Substitutions in a minibinder against a bacterial phosphomevalonate dehydratase small subunit-like domain-containing protein

Target sequence: MAETSWQARGVVRGVADGAALVSQTALSFLGDLDIRSGRVVGRSSDLCGECVAGRVLVLPASRGSAGAWRFLYQLKMHDTHPAALILREMPDPSVTQGAILAEVPVVVAPEGTFWTNMRGGDILRVDGSSGRIERCQR

Starting binder, 73 residues: METLKEFLERVLKTESFKELLRQYIEKGEPKLAYKMFKEQVEFIKEEQGKLSEKDVKELLKKYIKLAKKLEKE

Modelled complex:
């Protein structure tokens, strides 16, 4: 049976699910996103043109910026925020602060089978309290 | 319906927020943590308009009480 469950480190509590949006590059909440639409507008991002609203973002990192919390909060206010974040590295504190305010669960998945098994579009459930990531059936 | 003040009070009670604050304290950066929280509350007040100056003062007082409690741990 293919692996459908992985253990990560919980960073921001909460439970959410959504279709995975997988990036091979870091995403900057400061400059890559249009707040009103949730669309990735950063031209250097491999997600350019995709919409993050309601998605489980799977990123190697979230790039540091002191202002990231403002953008995450504003995405929430426009209801264009992602459902959850799965990161390979610990986020900068500003991203954590923004995720808390936006009520977006965040986990950090270590190197391992999650990253080799991850496919865009899979429905994932993220539990930021337990650190559990589950692939759900469609 | 949860007011903006009630929401921010709930944020201060979450374990995610407490853990973040512990990390700032552990790094010797409690002044930076306070400055950031104050900036967040003031930004939210400006954006939403439903948080009075009195509400801001009360939220900051609750933050300081929490930070002092965590510093003793």
């Amino acid at each position: 049976m293919a692996e459908t469950s992985w253990q990560a480190r919980g960073v921001v509590r909460g439970v959410a699910d959504g279709a995975a949006l997988v990036s091979q590059t870091a995403l900057s909440f400061l400059g890559d996103l249009d707040i009103r639409s949730g669309r990735v507008v950063g031209r250097s991002s491999d997600l350019c043109g995709e919409c993050v609203a309601g998605r489980v973002l799977v990123l190697p990192a979230s790039r540091g910026s002191a202002g990231a919390w403002r953008f995450l909060y504003q995405l929430k206010m426009h209801d264009t925020h992602p459902a959850a974040l799965i990161l390979r590295e610990m986020p900068d504190p500003s991203v954590t602060q923004g995720a808390i305010l936006a009520e977006v669960p965040v986990v950090v998945a270590p190197e391992g089978t999650f990253w080799t098994n991850m496919r865009g579009g899979d429905i994932l459930r993220v539990d930021g309290s337990s650190g559990r990531i589950e692939r759900c059936q469609r | 319906m949860e007011t903006l003040k009630e929401f921010l009070e709930r944020v201060l009670k979450t374990e995610s927020f407490k853990e973040l604050l512990r990390q700032y304290i552990e790094k010797g950066e409690p002044k930076l943590a306070y400055k950031m929280f104050k900036e967040q509350v003031e930004f939210i007040k400006e954006e939403q308009g439903k948080l009075s100056e009195k509400d801001v003062k009360e939220l900051l007082k609750k933050y300081i009480k929490l930070a002092k409690k965590l510093e003793k741990e």

All structures and binding outcomes described here are computed predictions, not measurements.

1. S16Q, in binder helix 2, is expected to reduce affinity relative to the starting design, which remains the incumbent. The serine donates or accepts a hydrogen bond at the backbone of target R13 and rests against target I100. With glutamine, the model cannot place the binder reliably. The longer side chain may not fit where a short hydroxyl-bearing one reaches the target backbone.

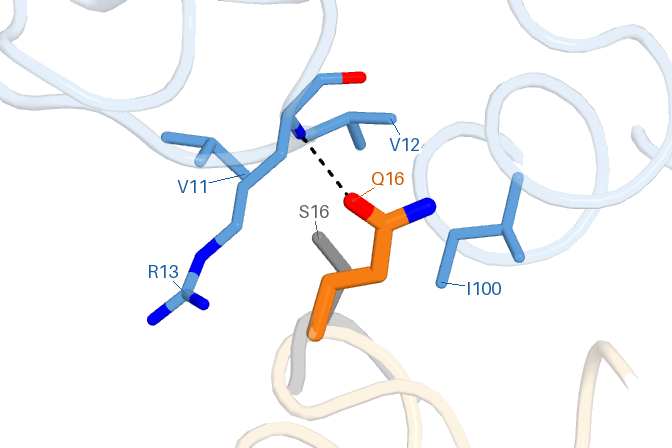
S16Q near target V11, V12, R13 and I100, with the old side chain in gray, the new one in orange and target residues in blue. Here and below, any dashes link polar atoms that lie close in one sampled model; the text follows the consensus of the predictions, so the two can differ.

2. The Q40Y mutant, altered in helix 3, scores below the incumbent and is dropped. Q40 lies against target W69 and L101 while hydrogen-bonding to target Q97. No dependable complex emerges with tyrosine, whose rigid ring is probably too bulky for this partly polar site.

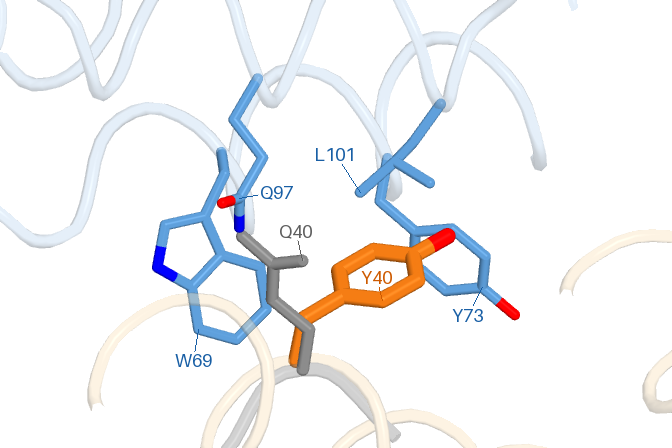
Q40Y with target W69, Y73, Q97 and L101.

3. With S16I, computed binding goes down sharply, and the binder's placement becomes uncertain. Isoleucine might seem a good partner for target I100, but it is larger than serine and its side chain cannot hydrogen-bond to the R13 backbone. Either difference could explain the loss, and S16 stays.

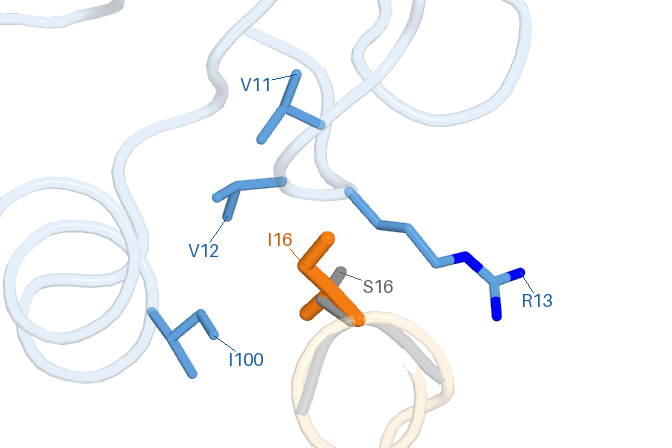
S16I, overlaid on the earlier design's pose, with target V11, V12, R13 and I100.

4. I44L, in helix 3, underperforms in silico. Isoleucine touches target Y73 and L101, whereas leucine keeps only Y73, and the neighboring binder residue F43 loses contact with target Q74. Because the two side chains are isomers, the result suggests that shape matters here as well as hydrophobicity.

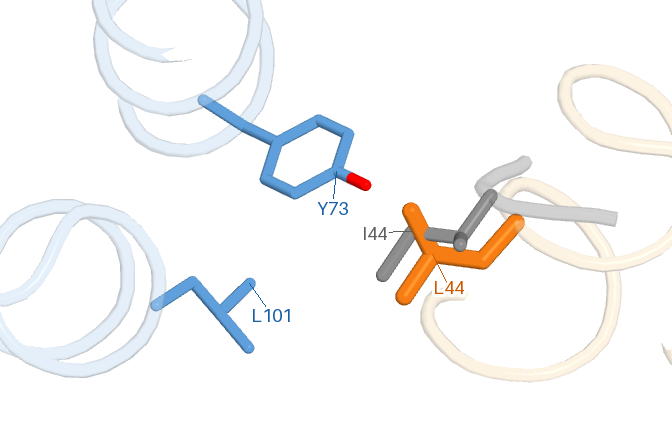
I44L with target Y73 and L101.

5. The Q40D mutant is much less likely to bind, by the model, and has no well-defined pose. In place of the neutral amide that bonds to target Q97, it would put a carboxylate beside target W69 and L101. Stripping water from a charge among these nonpolar groups is probably costly.

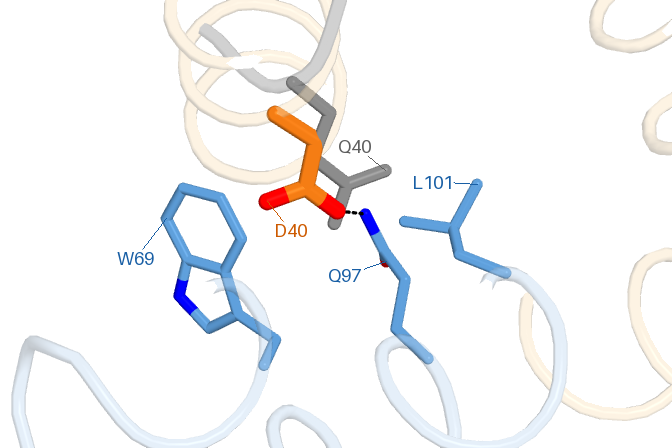
Q40D with target W69, Q97 and L101.

6. L20K, in helix 2, is expected to reduce affinity greatly. The leucine nestles against target P93, T96 and Q97, on a helical surface where none of these residues can balance a positive charge. The lysine mutant cannot be positioned with confidence, consistent with a need for a nonpolar side chain here.

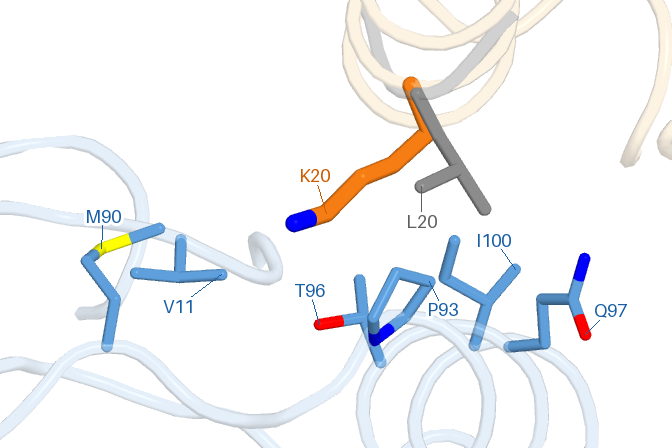
L20K, overlaid on the earlier design's pose, with target V11, M90, P93, T96, Q97 and I100.

7. F17W, also in helix 2, scores above the starting design and becomes the incumbent. Phenylalanine only grazes target I100, while the larger indole lies against both I100 and Q97. This extra coverage may help in the present sequence, although it does not establish that the position requires a large ring.

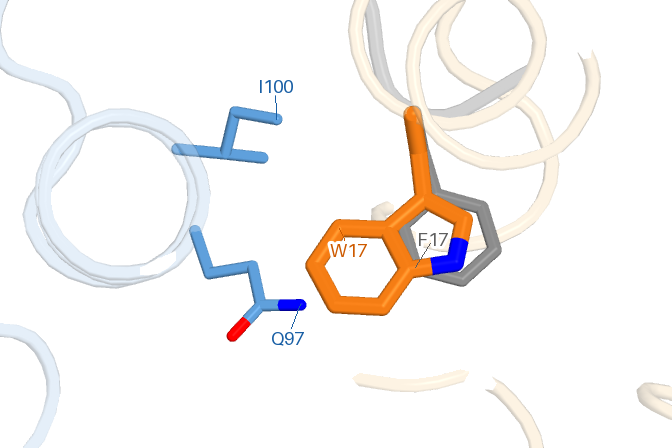
F17W with target Q97 and I100.

8. Computed binding falls steeply with L4Y, in helix 1, and the substitution is discarded. Leucine brushes target Y73; tyrosine brushes Y73 and M77, and binder Q40 gains packing against target Q97. These small changes do not account for the drop.

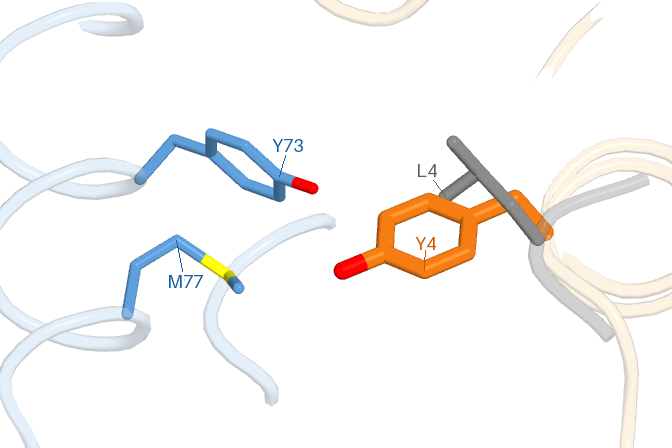
L4Y with target Y73 and M77.

9. S16W scores far below the incumbent and yields no trustworthy pose. Tryptophan removes the hydroxyl that bonds to the backbone of target R13 and adds great bulk beside target I100. Together with the glutamine and isoleucine mutants, it points to a confined site suited to a small polar residue.

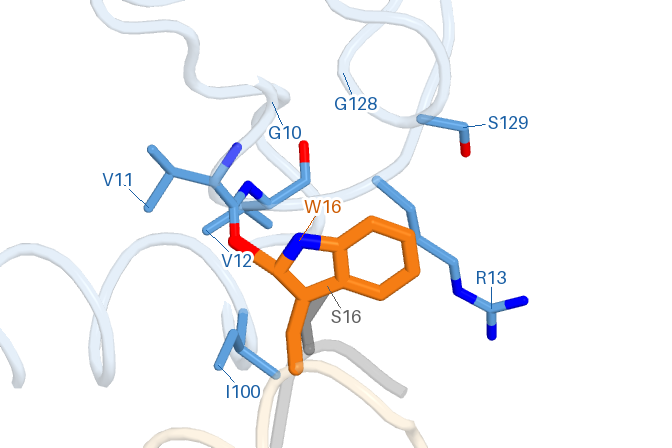
S16W with nearby target residues including V11, V12, R13 and I100.

10. Y24I, in helix 2, underperforms badly in silico, leaving the binder's orientation unresolved. In the incumbent, the tyrosine hydrogen-bonds to target Q97. Isoleucine has neither the hydroxyl nor the long, flat ring, so this mutant cannot show which feature matters more. Y24 is retained.

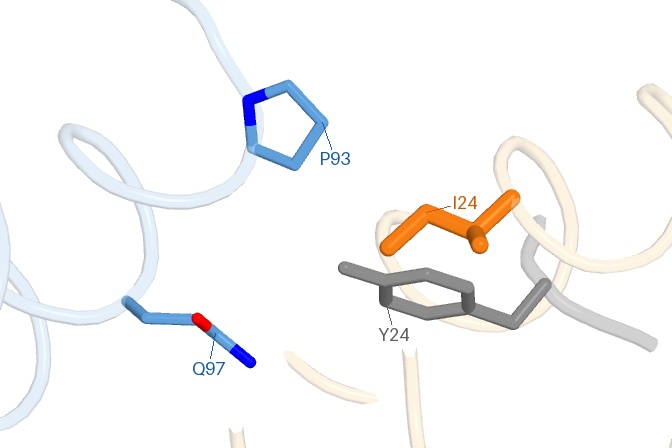
Y24I with target P93 and Q97.

11. E47L, in helix 3, is expected to enhance affinity and is carried forward. Glutamate makes only glancing contact with target Q74 and M77. Leucine settles against target Y73 and M77, and binder Q48 also gains packing against Y73. A nonpolar side chain plausibly suits this aromatic ring and methionine better than a charged one does.

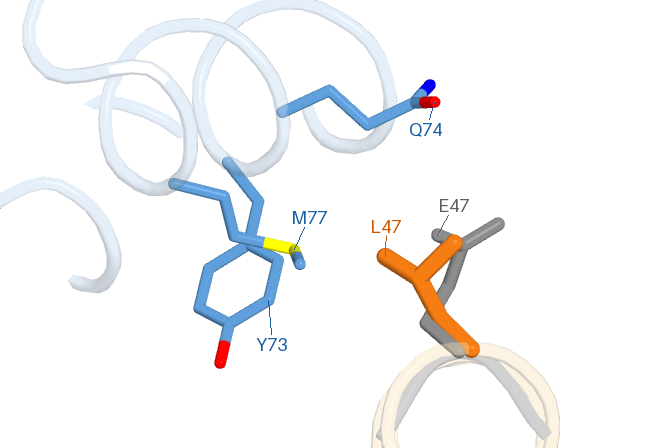
E47L with target Y73, Q74 and M77.

12. The I44F mutant is less likely to bind than the incumbent, by the model. In this background I44 touches only target Y73, and phenylalanine reaches L101 as well. Binder L20 and Y24 also gain contact with target P93. However, binder F7 loses target E103, F43 loses target Q74, and Y24 loses its hydrogen bond to target Q97. The ring appears to shift the wider interface; as with leucine at this position, the F43 contact suffers.

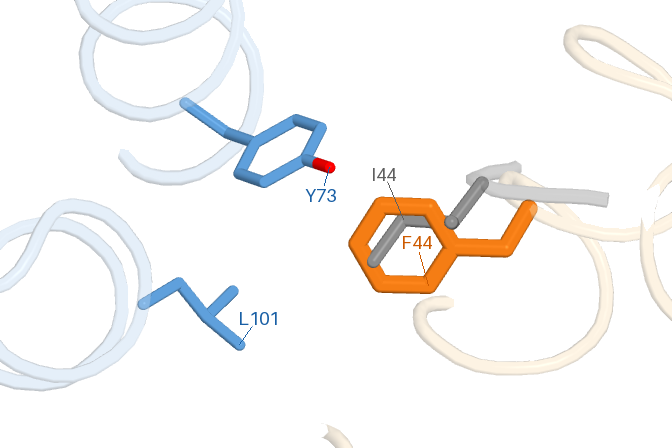
I44F with target Y73 and L101.

13. With Q40T, computed binding goes up, and the mutant takes over as incumbent. By this stage Q40 contacts target W69 and hydrogen-bonds to Q97. Threonine preserves both interactions and adds target L101. Binder L20 gains target P93, while Y24 gives up its bond to Q97, which is thus not essential here. Compact and neutral, with a hydroxyl and a methyl group, threonine seems to match this mixed site without tyrosine's bulk or aspartate's charge.

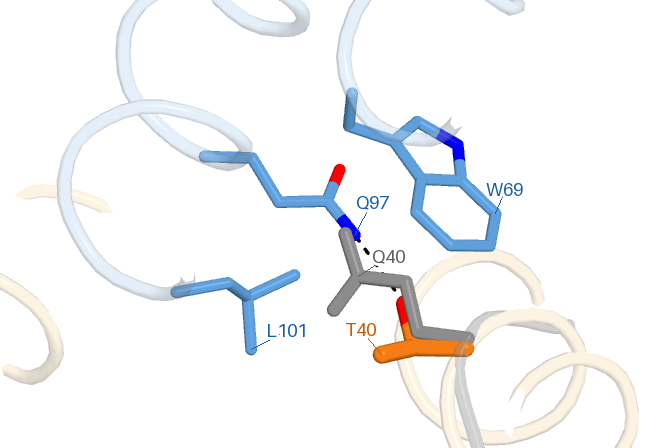
Q40T with target W69, Q97 and L101.

14. Y63F, in helix 4, outperforms the incumbent in silico and is kept. Neither side chain makes sustained contact with the target, so the contacts offer no explanation. Removing the hydroxyl might improve packing within the binder, but that is conjecture.

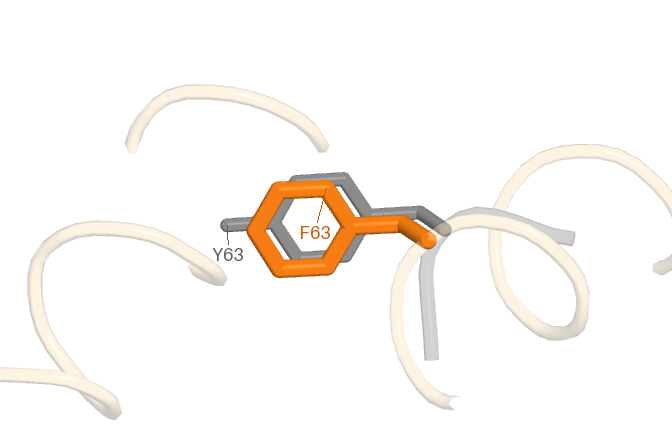
Y63F, with no target residue close enough to be drawn.

15. W17A scores about level with the incumbent, which stays in place. Tryptophan covers target Q97 and I100, whereas alanine merely skims I100. Binder V11 loses target L101 and binder M36 loses Q97, but L20 picks up I100, perhaps compensating. Despite its earlier advantage over phenylalanine, the indole appears dispensable in this background.

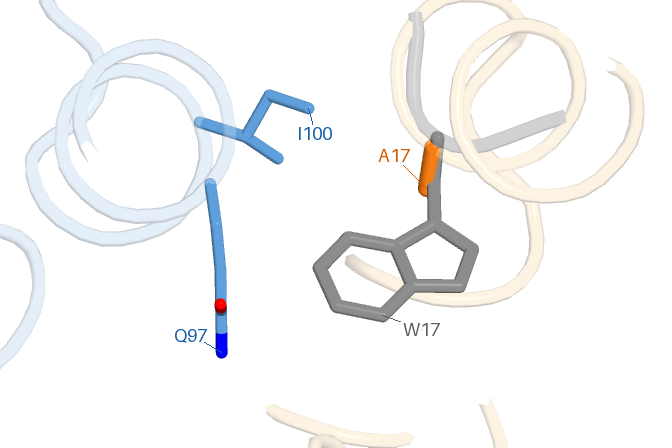
W17A with target Q97 and I100.

16. E71K, near the end of helix 4, leaves computed binding essentially unchanged and is not adopted. Neither glutamate nor lysine engages the target persistently, which fits the tolerance of a charge reversal at this position.

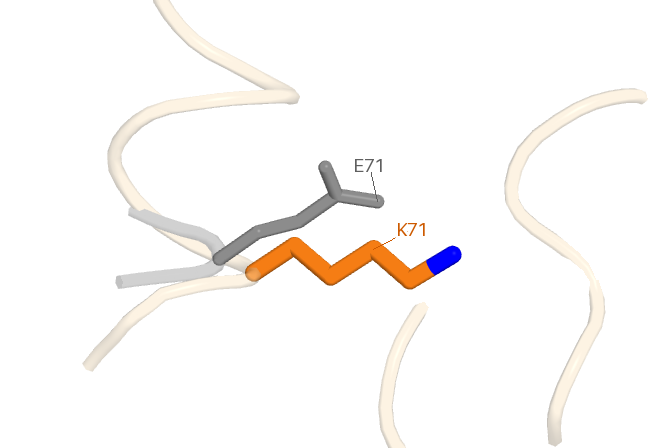
E71K, with no target residue near enough to be shown.

17. L47E, a return to the starting residue, is expected to reduce affinity, so leucine stays. Its packing against target Y73 and M77 gives way to a faint glutamate contact with Q74. Binder Q48 loses its packing against Y73 and M77 too, although F43 gains Y73. The reversal supports the preference for a nonpolar residue seen in mutant 11.

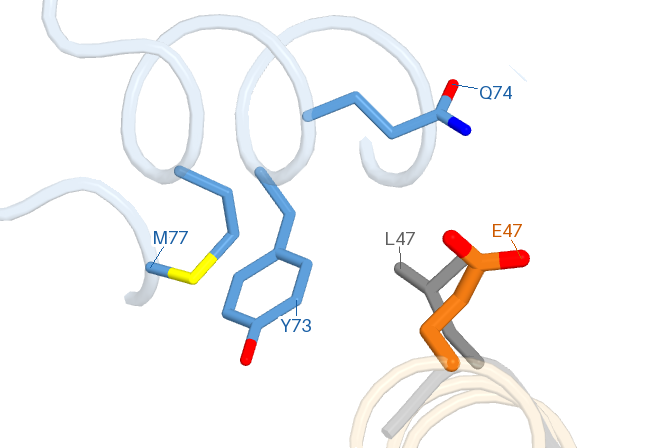
L47E with target Y73, Q74 and M77.

The best design overall is mutant 14, which carries F17W, Q40T, E47L and Y63F. It scores far above the starting design, and its interface is predicted with confidence.

Final binder: METLKEFLERVLKTESWKELLRQYIEKGEPKLAYKMFKETVEFIKELQGKLSEKDVKELLKKFIKLAKKLEKE

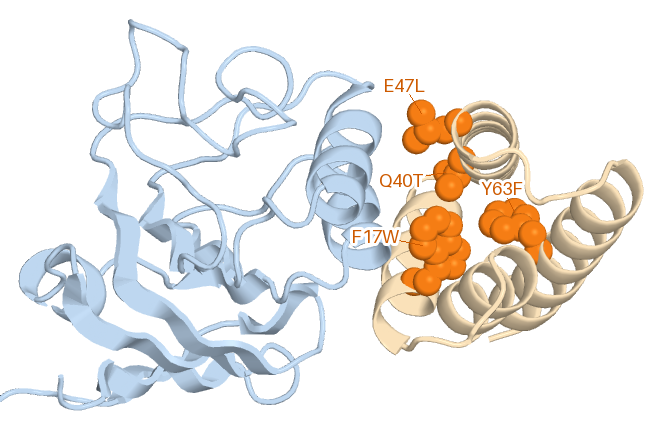
The final complex, with the target in pale blue, the binder in pale orange and side chains that differ from the start as orange spheres.

Against this target, the predictions favor a binder that covers the helical surfaces around W69, Y73, M77 and P93 to L101 with closely fitting nonpolar side chains, supported by well-placed polar groups. In binder helix 3, position 40 does best with a compact, neutral hydrogen-bonding residue, threonine, beside target W69, Q97 and L101. Isoleucine is preferred at 44 against target Y73, and leucine at 47 against Y73 and M77. Binder F43 spans target W69, R70 and Q74, Q48 hydrogen-bonds to Y73, and M36 meets Q97, though these three positions are not varied.

In helix 2, the model favors a small serine at 16 for the target R13 backbone, leucine at 20 against target P93, T96 and Q97, and tyrosine at 24 beside P93. Tryptophan at 17 improves on phenylalanine, but alanine does about as well in the final background. Untested contacts include binder E15 with target R13 and, from helix 1, F7 and V11 with target L101 and a salt bridge from R10 to target E103. Away from the interface, phenylalanine is favored over tyrosine at 63.

The predictions argue against larger side chains at binder position 16, tyrosine at 4 or 40, isoleucine at 24, and leucine or phenylalanine at 44. They also disfavor the charges tried on this largely nonpolar surface: lysine at 20, aspartate at 40 and glutamate at 47.